Researcher: The target is an Asp23/Gls24 family envelope stress response protein from Rhodococcus, possibly just one domain of it.

Target sequence: MTTQYTPSTTSRVPAGSRGRTTVTPVVVATVAGLAAAEVTGMRAHRTRVDRRRSRSARSRRGVTARVHQGHTSLRLDVVADYGLPIAEVAADLRRAVGAAVHAHTGMTVDAVDIAVHDVVETSAAS

Starting minibinder: SEEEATMDPDEARRELKKQKNQYAEEVEENGDEDAERRAKLFKKLMKKFEKWAKEEEEEEEEEQ

Computed backbone of the complex, before any changes:
């Protein structure tokens, strides 16, 4: 028995994604949400939420994460700034969110779906 | 068996700390360099998270 094991790392799986650590959907959603907040041109879609039920759901709800084994898929509900190329901003958002989630968790990001609920004028005076 | 989640500050704080600690354990157990990098990333993430959570509380109070 003891002669079979080796502390070897010649494993064919990436060490950070071996499932040693179970990453919860909350962690993924938090990483994604903070990364999304750094992208200019889109903001989280704020929905009315019963504040008495959940504090996190009240104000910055716009990120949904699903996790299955070493894979995750994400949904972002956003509002886009008027005058910016929505498709390009969405591509930047997908890339930034996917990269941040992968870097923080080692998970494979299967999808980052972006739902644009509205297009609004920027907060800058016009 | 998939689970949906949103950014719940109380739950997120607990889970982020747990995740960072788990990465730290992987570093101690087998010197995992990826886990070491991720533990450092989570330390910075928790600072960003606390800033975000404070802003959320202020924004919600102003709306009332």
């Amino acid at each position: 028995m003891t002669t079979q094991y080796t502390p070897s790392t010649t494993s064919r799986v990436p060490a950070g994604s071996r499932g040693r650590t179970t990453v919860t959907p909350v962690v993924v959603a938090t990483v994604a949400g903070l990364a999304a907040a750094e992208v200019t041109g889109m903001r989280a879609h704020r929905t009315r939420v019963d504040r008495r039920r959940s504090r996190s759901a009240r104000s910055r709800r716009g990120v949904t994460a699903r996790v299955h084994q070493g894979h995750t898929s994400l949904r972002l509900d956003v509002v886009a700034d008027y005058g910016l190329p929505i498709a390009e901003v969405a591509a930047d958002l997908r890339r930034a969110v996917g990269a941040a989630v992968h870097a923080h968790t080692g998970m494979t990001v299967d999808a980052v779906d972006i739902a644009v609920h509205d297009v609004v004028e920027t907060s800058a005076a016009s | 068996s998939e689970e949906e989640a949103t950014m719940d500050p109380d739950e997120a704080r607990r889970e982020l700390k747990k995740q960072k600690n788990q990465y730290a354990e992987e570093v101690e157990e087998n010197g995992d360099e990826d886990a070491e990098r991720r533990a450092k990333l989570f330390k910075k993430l928790m600072k960003k998270f606390e800033k975000w959570a404070k802003e959320e509380e202020e924004e919600e109070e102003e709306e009332q």

Modeller: All structures and binding outcomes here are computed predictions, not measurements.

Researcher: True or false: the E15->D + N30->Y mutant is predicted to outperform the starting design.

Modeller: True, and it becomes the baseline. In the binder's first helix, E15 only grazes target T24, V26 and V27, while the shorter D15 packs against T24 and hydrogen-bonds to it. Binder position 30 makes only glancing contact either way. The new bond plausibly helps, though neither substitution appears alone.

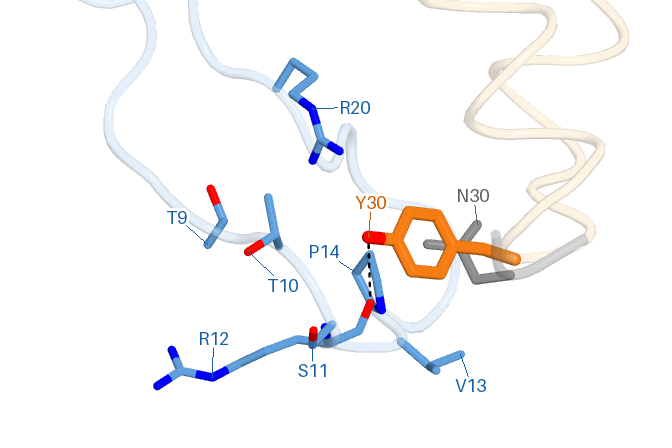
N30->Y near target T9, S11 and V13, with the old side chain gray, the new one orange and target residues blue. In every panel, a dashed line is a polar contact in that particular model; the description keeps to bonds found in a majority of the models.

Researcher: Would A5->L + Q19->L hurt the binder's predicted grip?

Modeller: Yes, it would weaken it. Binder A5 sits in a short strand, nestling against target P25 and V26 and pairing backbones with A65. Leucine loses all that, the pose shifts, and binder E3 loses its backbone bond to target V67. Binder L19 gains packing on target V23, but I suspect the disrupted strand outweighs it.

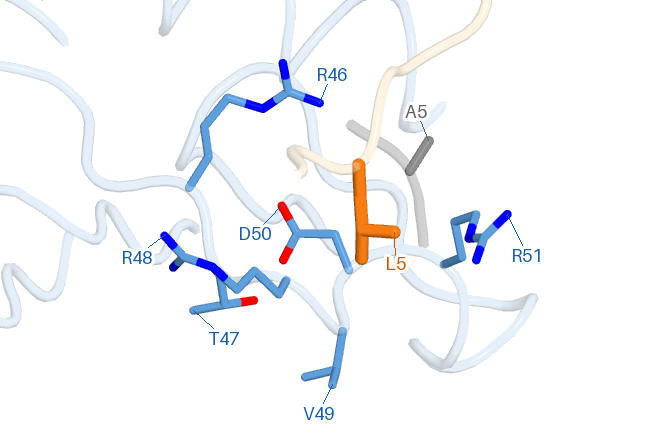
A5->L near target V49 and R51, with the old binder overlaid on the new pose.

Researcher: Is M7->R + Q19->L a stronger or weaker predicted binder than the baseline?

Modeller: Weaker. Binder M7, in the loop after the strand, lies across target A29, T30, G33, L34 and R61. Arginine abandons that patch and the binder shifts, although L19 again meets target V23. A positive charge probably suits this largely nonpolar, arginine-edged surface poorly.

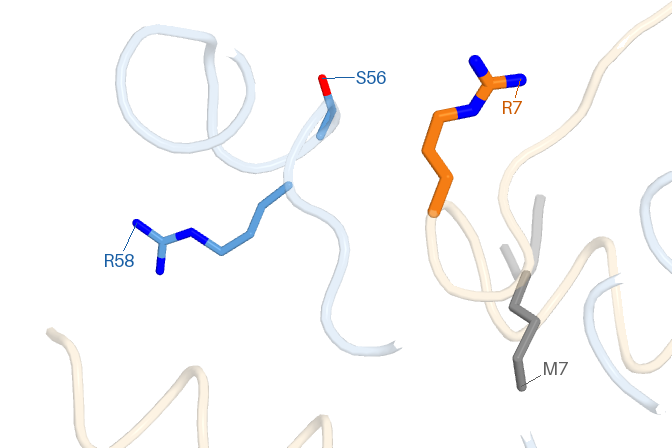
M7->R near target S56 and R58, with the old binder overlaid on the new pose.

Researcher: If the binder carried A5->Q + D32->K, would predicted binding get stronger?

Modeller: No, it would weaken sharply, with no reliable pose. Binder D32, in the loop between the helices, only brushes target G16. That makes the larger side chain at A5's snug site the likelier cause, though the charge reversal could contribute.

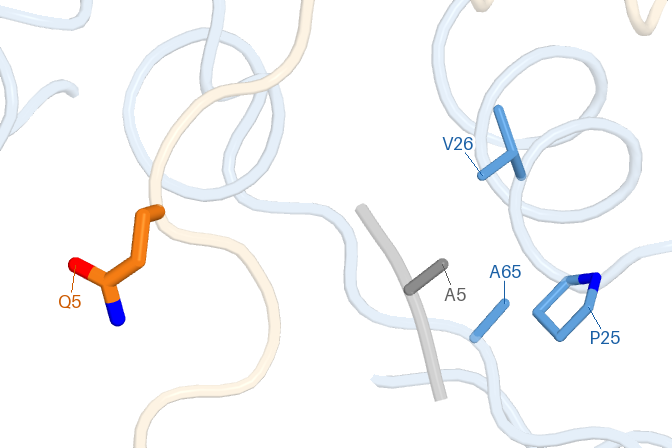
A5->Q beside target P25, V26 and A65, overlaid on the baseline pose.

Researcher: True or false: E3->I + A5->Y is expected to beat the baseline.

Modeller: False, it would underperform. Binder Y5 packs on target P25, V26 and A29, but the pose moves and both substituted positions lose their backbone bonds, to target V67 and A65. Extra side-chain contact apparently cannot replace strand pairing.

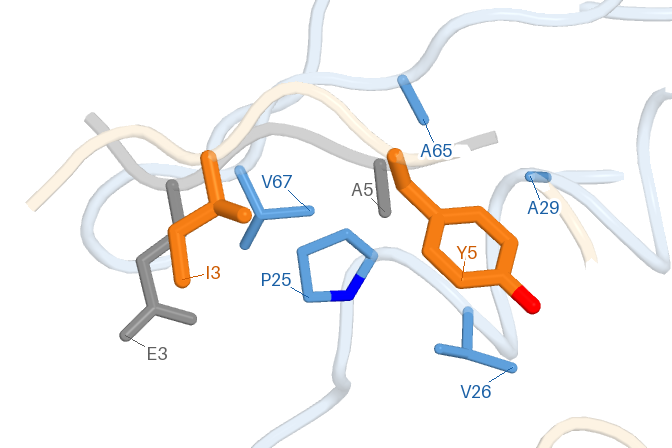
E3->I and A5->Y near target P25, V26, A29, A65 and V67.

Researcher: Would A12->M + E25->Y hurt predicted binding?

Modeller: No, it should hold steady, so the baseline stays. In the first helix, M12 keeps alanine's contact with target T30 and adds V26, while binder position 25 has no lasting contact either way. The pose shifts and binder E3 loses its bond to target V67, so gains and losses may cancel.

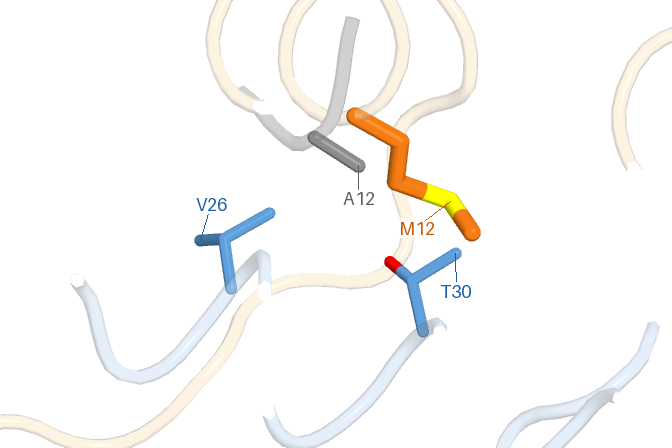
A12->M beside target V26 and T30.

Researcher: Is Q19->L + E26->N predicted to be stronger or weaker?

Modeller: Stronger, and it becomes the baseline. Both original first-helix residues merely skim the target. Now L19 lays its nonpolar side chain on target T21 and V23, and N26 packs on G19 and hydrogen-bonds to R20's backbone. Between them, binder Q22 engages target T21 and T22. The helix seems to settle along this loop, though the credit cannot be divided. L19's earlier setbacks probably came from its partner substitutions.

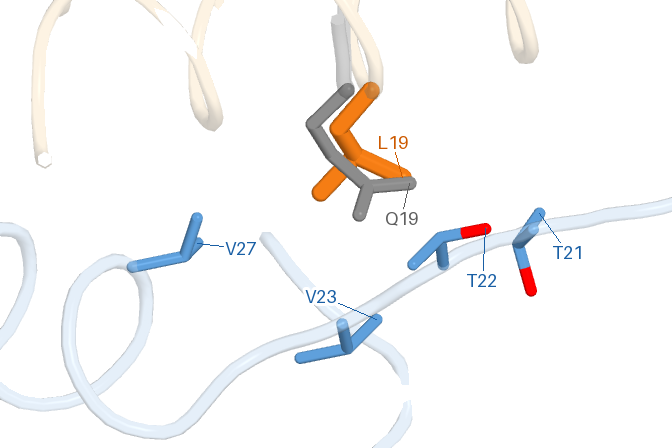
Q19->L beside target T21, T22, V23 and V27.

Researcher: With R38->F + F42->I, would modelled binding get stronger?

Modeller: No, it would weaken greatly. In the binder's second helix, R38 hydrogen-bonds to the backbone of target A103, near a helix end. Phenylalanine touches more residues, but its ring cannot supply that bond. Binder I42 still meets target H104, without an aromatic face. Either loss could matter.

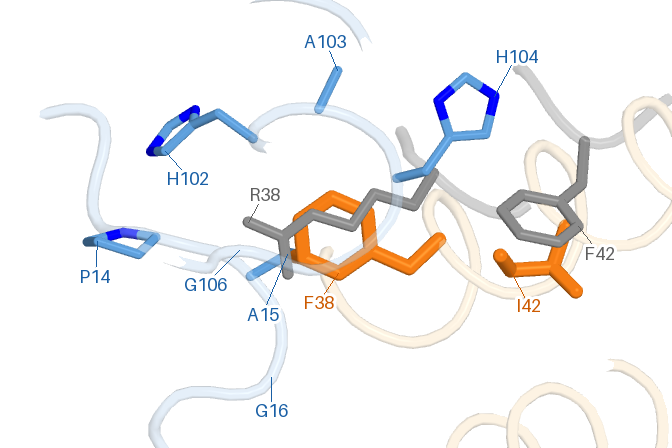
R38->F and F42->I around target A103, H104 and G106.

Researcher: True or false: A12->L + Q22->V would outperform the baseline in the predictions.

Modeller: False, it would fall far behind, with no dependable pose. Binder Q22 packs along target R20 to T22 and hydrogen-bonds to T22, which valine's side chain cannot do. Since binder position 12 tolerates methionine, I suspect V22, although branched leucine might fit poorly against target T30.

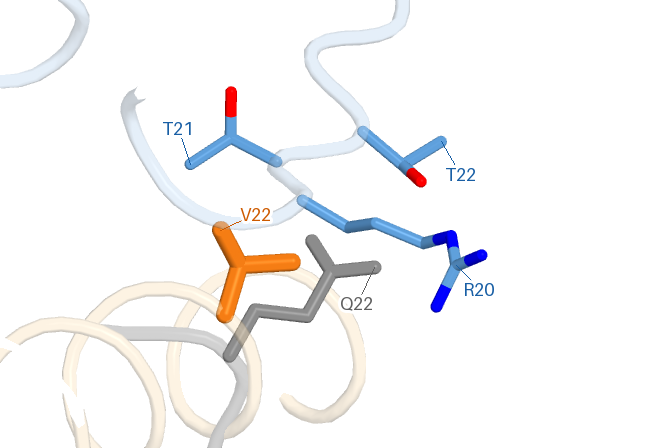
Q22->V beside target R20, T21 and T22, overlaid on the baseline pose.

Researcher: Would E2->V + E63->A hurt the expected grip?

Modeller: No, it should stay about level, and neither substitution is kept. Binder E2 rests on target H68, whereas valine just grazes R66. Binder position 63 has no steady partner. Both tips of the chain look tolerant.

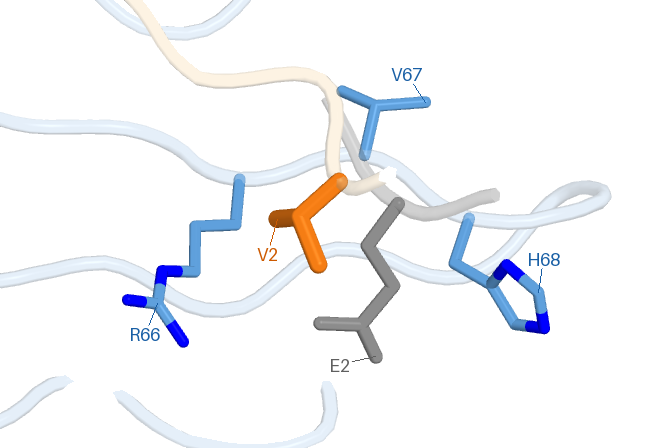
E2->V near target R66, V67 and H68.

Researcher: Is W52->D + E60->Y a stronger or weaker binder in the predictions?

Modeller: Neither, it is about on par, so the baseline stands. In the second helix, D52 retains tryptophan's contact with target L34 but loses R61. Y60 trades a salt bridge with target R58 for packing on R55. Binder L45 and K48 gain contact with target L34, perhaps compensating.

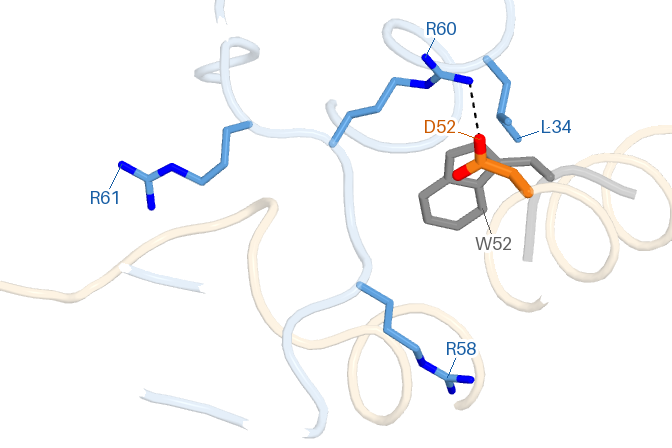
W52->D near target L34, R58, R60 and R61.

Researcher: If the binder carried T6->A + D15->T, would predicted binding strengthen?

Modeller: No, it would weaken. Binder T6, just past the strand, hydrogen-bonds to target V63's backbone, and alanine loses that bond. Binder T15 gives up aspartate's bond to target T24 and its packing on T24 and V26. Either lost attachment could explain the decline.

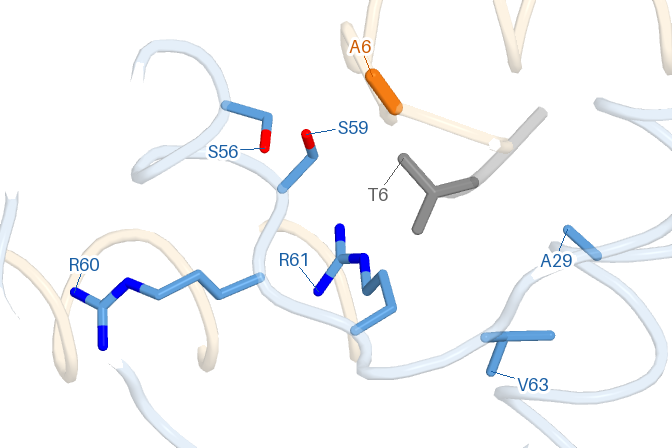
T6->A near target S59 and V63.

Researcher: True or false: N26->H + W52->E is predicted to outperform the baseline.

Modeller: False, it would do far worse, and no trustworthy pose emerges. Binder W52 covers target L34 and R61, but its position already tolerates one acidic residue. That points tentatively to binder H26, whose ring may not reproduce asparagine's fit at target G19 and R20.

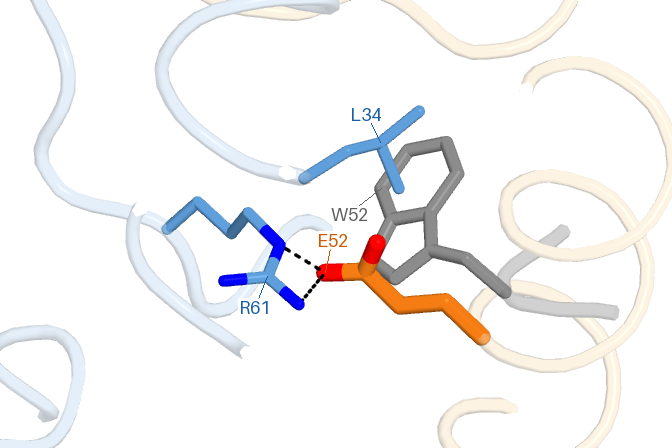
W52->E beside target L34 and R61, overlaid on the baseline pose.

Researcher: Would L45->I + E56->D hurt modelled binding?

Modeller: Yes, severely. Yet in the second helix, I45 keeps leucine's contacts with target V31 and H104 and adds L34. D56 stops packing on target R61 but forms salt bridges with both R60 and R61. Binder M7 does slip off target A29 and G33, but the contacts don't explain so large a drop.

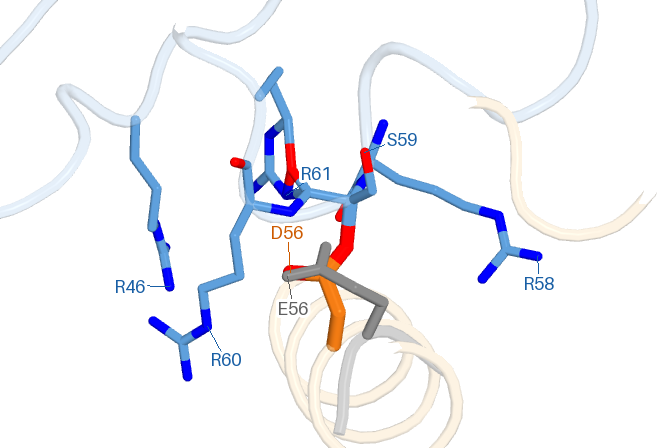
E56->D near target R58, R60 and R61.

Researcher: Is D8->N + Q22->Y expected to bind more strongly or more weakly?

Modeller: More weakly. Binder loop position 8 hardly reaches the target either way. Binder Y22 packs only on target T21, losing glutamine's bonds to T22, and binder N26 lets go of target G19 and R20. As with valine, losing the amide may unsettle this stretch.

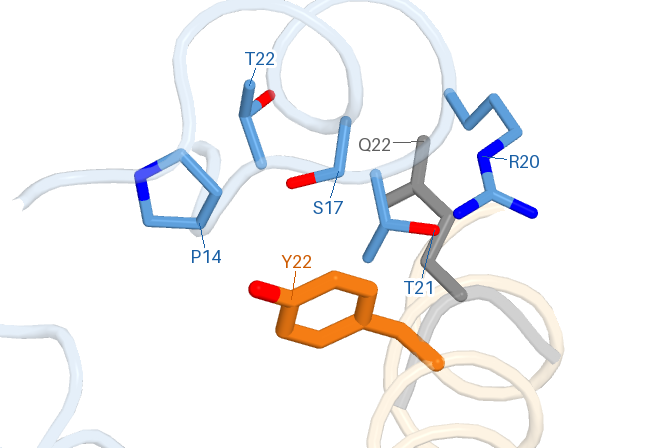
Q22->Y near target R20, T21 and T22.

Researcher: With D15->F + Y30->W, would predicted binding get stronger?

Modeller: No, it would weaken drastically, leaving no credible pose. Phenylalanine cannot make binder D15's hydrogen bond to target T24, and binder W30 adds bulk where tyrosine rests on target G19. Either could be responsible, though glutamate, threonine and phenylalanine at position 15 all appear in designs that trail their aspartate counterparts.

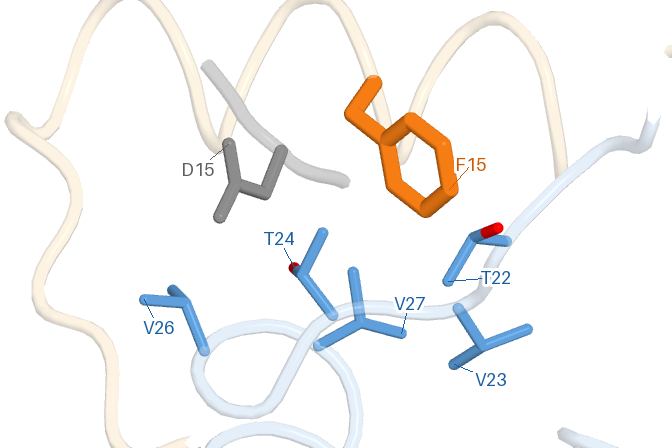
D15->F near target T24, V26 and V27, overlaid on the baseline pose.

Researcher: Which design comes out best overall?

Modeller: The one carrying E15->D + Q19->L + E26->N + N30->Y. It is predicted to bind far better than the start, with a confidently modelled interface.

Final sequence: SEEEATMDPDEARRDLKKLKNQYAENVEEYGDEDAERRAKLFKKLMKKFEKWAKEEEEEEEEEQ

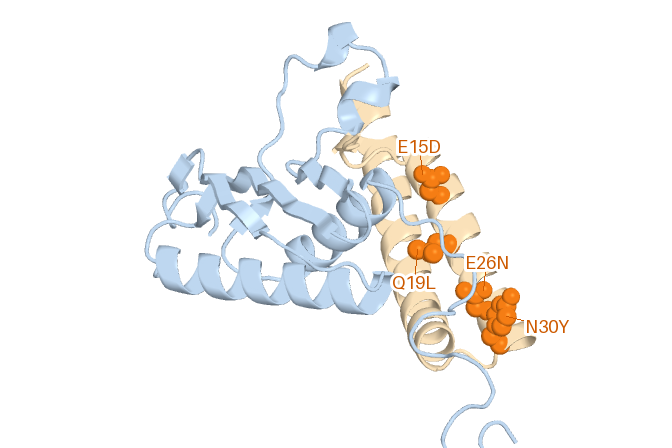
The whole final complex, with the target pale blue, the binder pale orange and side chains that differ from the start as orange spheres.

Researcher: What does this target want from a binder?

Modeller: Because substitutions come in pairs, single-position preferences are inferences. The predictions favor a short binder strand pairing with target A65 and V67, with a small alanine at position 5. After it, they favor T6 bonding to target V63 and a flexible, nonpolar M7 over A29, T30 and G33.

Along the binder's first helix, they favor compact polar side chains around a hydrophobic one: D15 bonding to target T24, L19 packing on T21 and V23, and the amides Q22 and N26 bonding to T22 and R20.

In the second helix, they favor keeping R38 bonded to target A103, aromatic F42 against H104, L45 against V31 and H104, and E56 paired with R61. Binder positions 2, 25, 52, 60 and 63 look more forgiving.

They disfavor bulk at binder position 5, a positive charge at 7, and rings or nonpolar side chains in place of the hydrogen-bonding residues, even when the replacement touches more of the target.